Side-chain substitutions in a minibinder directed at PrtR

The starting design was a helical minibinder of 72 residues that could not be placed with confidence anywhere on its target, the HTH-type transcriptional regulator PrtR of Fundidesulfovibrio magnetotacticus. Binding was never measured, and every structure and effect described here came from a structure prediction model.

Target sequence, possibly a single domain of the protein: MIPKVKARLSAGGGSLETGDEVVGLYAFRTEFVKRKGNSREMVLMDVSGDSMEPEIKSGDTLLIDQSQRKIIAGCIYAVGMDEEVVVKVLEKAPGKLILRSYNTLFPAIEIDMRGDLSDGVRIIGRVIWWCREAR

Starting binder sequence: DESFDEEFEEAVARMIERFLERRGYDDPEFQERFMRYYDENGKEALREAAERGEPIWDFLSILLPAYQRAQQ

Each mutant was made from, and compared with, the best design up to that point, called the template. All substitutions were in the binder.

The first mutant, G53N/I56F, was less likely to bind, by the model. It replaced a flexible loop glycine and enlarged a hydrophobic side chain in helix 3. Neither design had a reliable placement, so contacts could not explain the decline, and the template was kept.

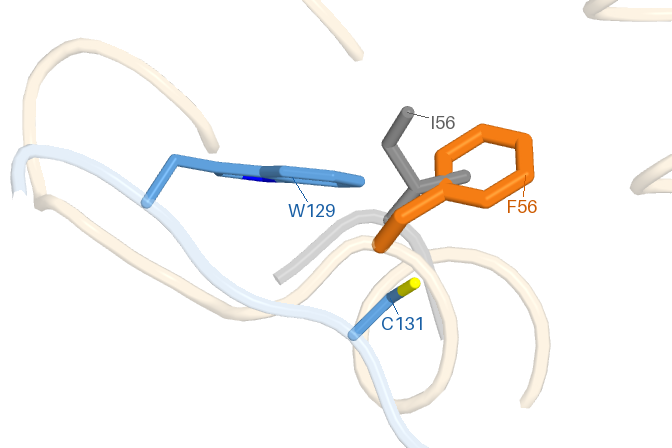
I56F near target W129 and C131, with the old binder laid onto the new pose, the old side chain in gray, the new one in orange and target residues in blue. The close-ups each come from a single predicted structure, whose polar contacts are dashed; the discussion ignores those that don't recur across predictions.

G53I/P55H was also predicted to diminish binding. Removing both glycine and proline may have changed the shape of the loop before helix 3, but the binder's position remained uncertain, and the pair was dropped.

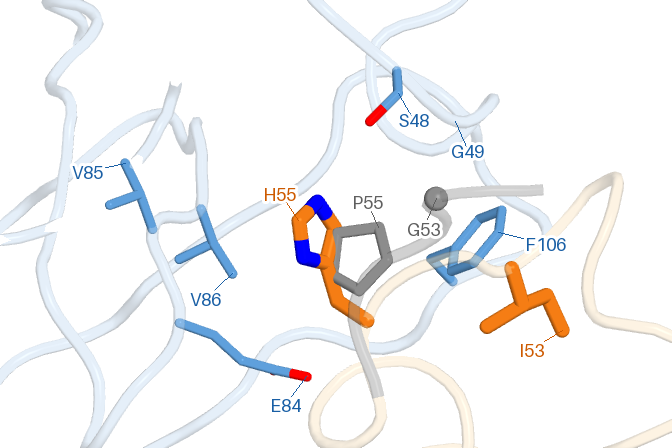
G53I and P55H with target S48, G49, E84, V85, V86 and F106.

With E21W, in helix 1, the modelled interface deteriorated. Exchanging an acid for a large aromatic ring left the binder without a defined site, and the starting design remained the template.

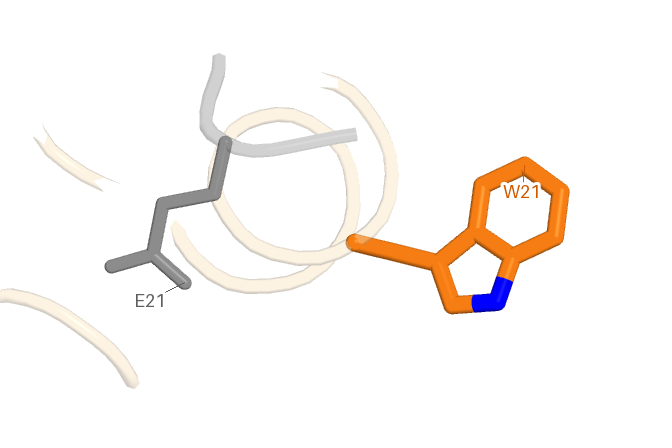
E21W, with the old binder laid onto the new pose and no target residue close enough to draw.

S61I, in helix 3, was predicted to boost binding. The binder now settled into a definite position, with I61 against target F106 and I109. A branched hydrocarbon probably suited this hydrophobic patch better than a small, polar serine. This mutant became the template.

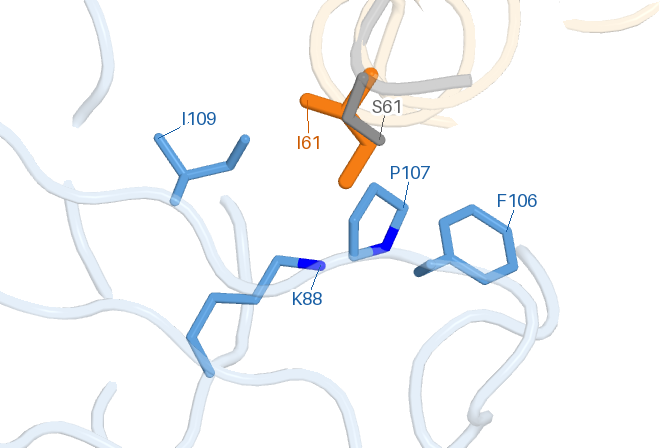
S61I with target K88, F106, P107 and I109.

M15Y/R18I made the design far less likely to bind, by the model. In the template's helix 1, M15 had rested against target E84, and R18 had formed hydrogen bonds to the backbone of target D116 and D119. The mutant had no dependable placement and was discarded. An isoleucine side chain cannot donate such bonds, although the bulkier tyrosine may also have contributed.

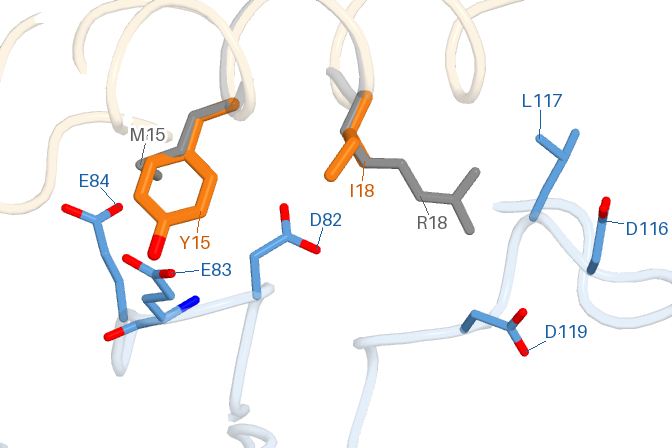
M15Y and R18I laid onto the template's pose, near target D82, E83, E84, D116, L117 and D119.

The modelled interface improved greatly with E21R/W57F. Binder E21 had only grazed target L117, whereas R21 lay against it and formed a salt bridge with target D116, suggesting that a positive charge suited this acidic region. In helix 3, F57 preserved the tryptophan's contacts with target M81, V86, K88, L99 and I109, and its backbone hydrogen bond to E84. Binder R22 also gained contact with target L117 and a backbone hydrogen bond with D112, while binder R23 bonded to the backbone of target E110. Neither substitution was tested alone, and both were carried forward.

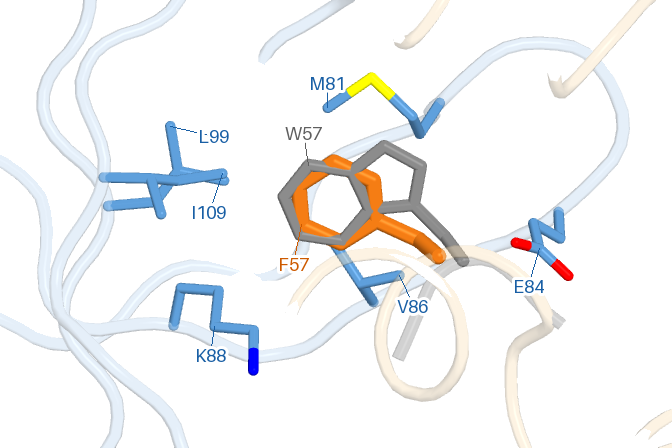
W57F among target M81, E84, V86, K88, L99 and I109.

I62K was predicted to diminish binding sharply. The helix 3 isoleucine had lain against target F106, and with lysine in its place the binder's position became uncertain. A charged group was probably a poor replacement in this hydrophobic contact, and I62 was retained.

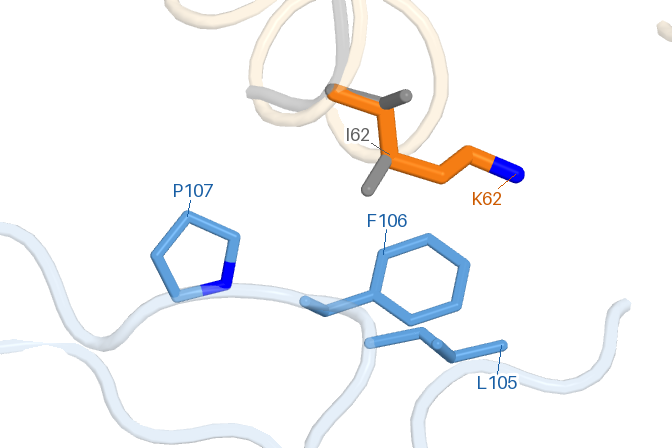
I62K laid onto the template's pose, beside target L105, F106 and P107.

With R14Y, the modelled interface deteriorated severely. R14, in helix 1, had formed a salt bridge with target E83, which a neutral tyrosine could not reproduce. That loss may explain why the mutant no longer docked reliably. The template was unchanged.

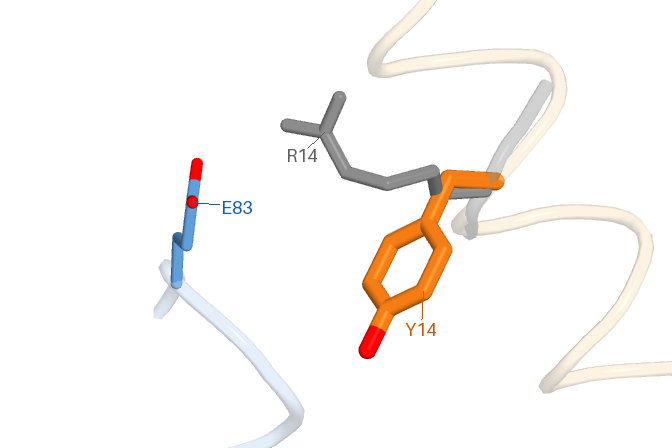
R14Y laid onto the template's pose, beside target E83.

R23F/E54L was far less likely to bind, by the model. Binder R23 had touched target I109 and bonded to the backbone of E110, whereas F23 lay along I109, E110 and I111 without that bond. In the binder's loop, E54 had contacted target G49, while L54 met F106. Elsewhere, binder R18 lost its bond to target D119, and R21 lost its contacts with target D116 and L117. The new hydrophobic contacts may thus have come at the expense of helix 1, and neither substitution was kept.

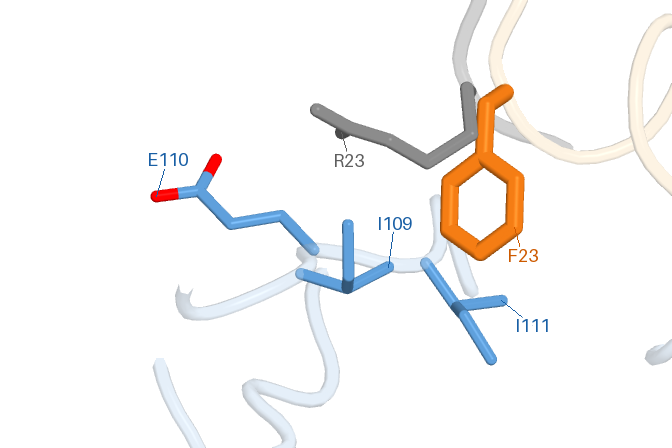
R23F with target I109, E110 and I111.

R23A/Y37F was predicted to boost binding. Alanine gave up the arginine's hydrogen bond and only brushed target I109 and E110, but binder F19 now reached I109. Position 37, in helix 2, made no lasting target contact before or after. The smaller residue at 23 may have made room for F19, although an effect of F37 on the binder's own fold could not be excluded. Both substitutions entered the template.

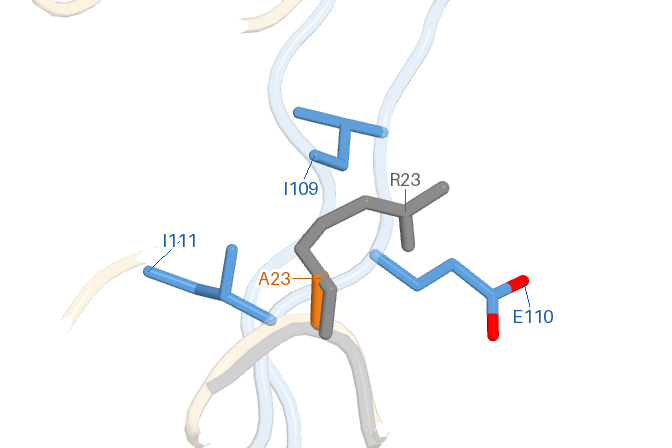
R23A with target I109, E110 and I111.

The modelled interface deteriorated greatly with R18E/E54L. By this stage binder R18 formed a salt bridge with target D82, and E54 still touched target G49. The mutant lacked a trustworthy placement and was set aside. Repulsion between E18 and the target's acids was a plausible cause, but E54L had now appeared in two unfavorable mutants and may have shared responsibility.

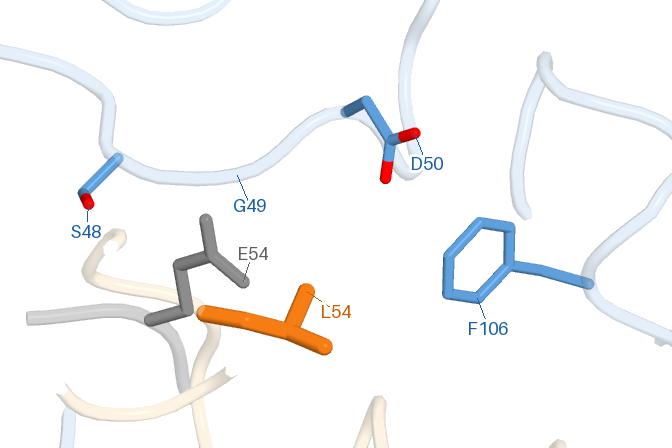
E54L laid onto the template's pose, near target S48, G49, D50 and F106.

D58F/I62Q was predicted to diminish binding substantially. Binder D58 had formed a hydrogen bond with target S51 and a salt bridge with K88, and both D58 and I62 had contacted target F106. Phenylalanine could supply neither polar interaction, and glutamine made position 62 less hydrophobic. Either change could account for the mutant's uncertain placement, and both were rejected.

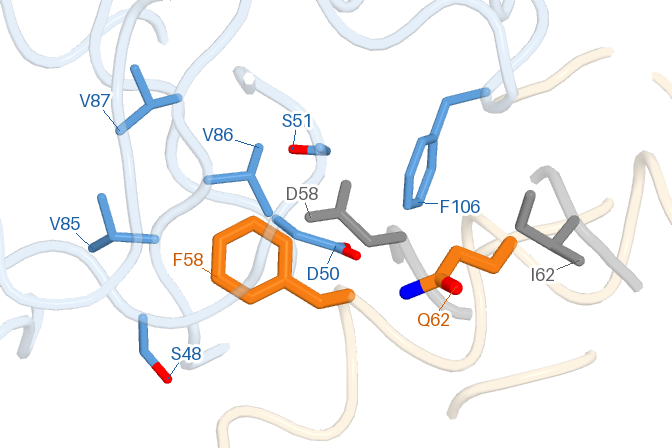
D58F and I62Q with target S48, D50, S51, V85, V86, V87 and F106.

E54R/P65F left predicted binding about the same. Binder position 54 exchanged its contact with target G49 for a salt bridge with D50 and contact with F106. In helix 3, F65 rested on target P107, which the proline had scarcely reached. Binder G53 gained backbone hydrogen bonds with target S48 and G49, but M15 lost target E84 and F57 lost target I109. The gains and losses apparently cancelled, and the template stood.

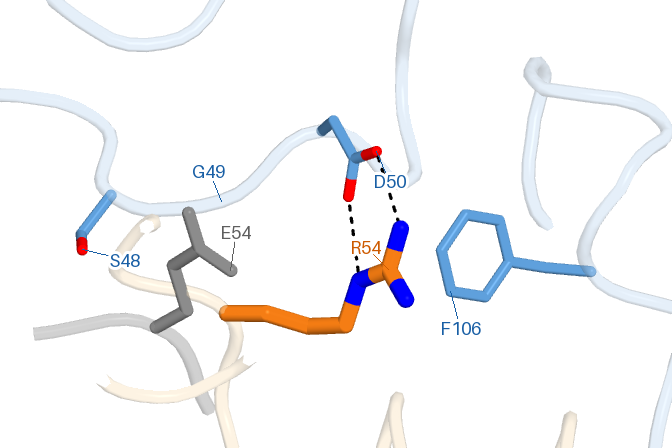
E54R with target S48, G49, D50 and F106.

P65A was about as likely to bind as the template, by the model. Alanine sat more firmly against target P107 than proline had. Binder A23 closed on target I109, while binder F57 traded target K88 for I111. These rearrangements brought no evident advantage, and the substitution was not adopted.

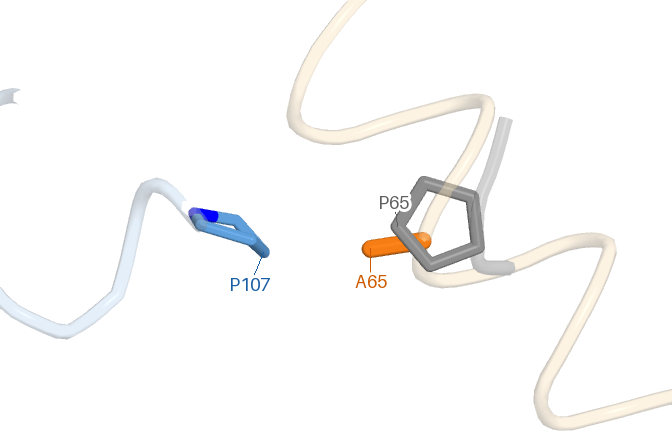
P65A beside target P107.

With E7A, the modelled interface neither improved nor deteriorated appreciably. Neither side chain at this helix 1 position touched the target consistently, which probably explained the tolerance. Although binder R18 gained a salt bridge with target E83, the template was retained.

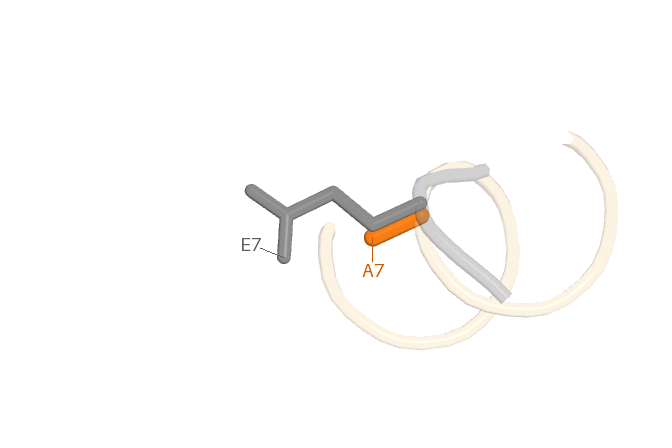
E7A, with no target residue close enough to draw.

R69K had essentially no effect on predicted binding. It conserved the positive charge at a helix 3 position where neither residue made persistent contact with the target, and it was not carried forward.

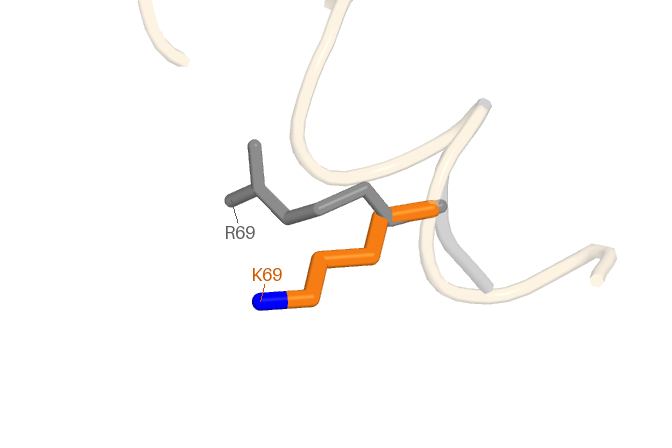
R69K, with no target residue near enough to be shown.

The best design overall was E21R/R23A/Y37F/W57F/S61I, which had a confidently modelled interface and was predicted to be far more likely to bind than the starting design.

Final binder sequence: DESFDEEFEEAVARMIERFLRRAGYDDPEFQERFMRFYDENGKEALREAAERGEPIFDFLIILLPAYQRAQQ

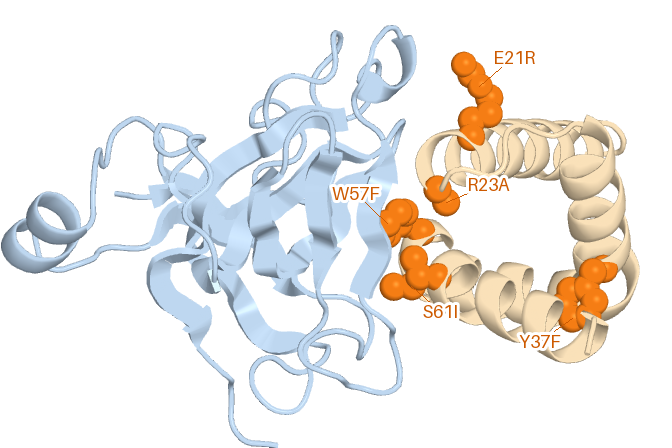
The final complex, with the target in pale blue, the binder in pale orange and side chains that differ from the start as orange spheres.

Taken together, the predictions favored hydrophobic side chains along binder helix 3: an aromatic residue at 57 against target M81, V86, L99 and I109, and isoleucines at 61 and 62 against target F106. Binder F19 and P55 extended this surface, and an acid at 58 complemented target S51 and K88. On helix 1, they favored arginines at 18, 21 and 22, facing target D82 and D116, and also at 14, although its salt bridge with target E83 was not among the final contacts. Alanine at 23 was favored in combination with F37.

The changes to avoid, by the model, were lysine at 62, tyrosine at 14 and the paired substitutions that removed R18 or D58 or placed leucine at 54. The substitutions tried at 7, 65 and 69 offered no benefit, and new contacts did not raise predicted binding when they displaced those of binder M15, R21 or F57.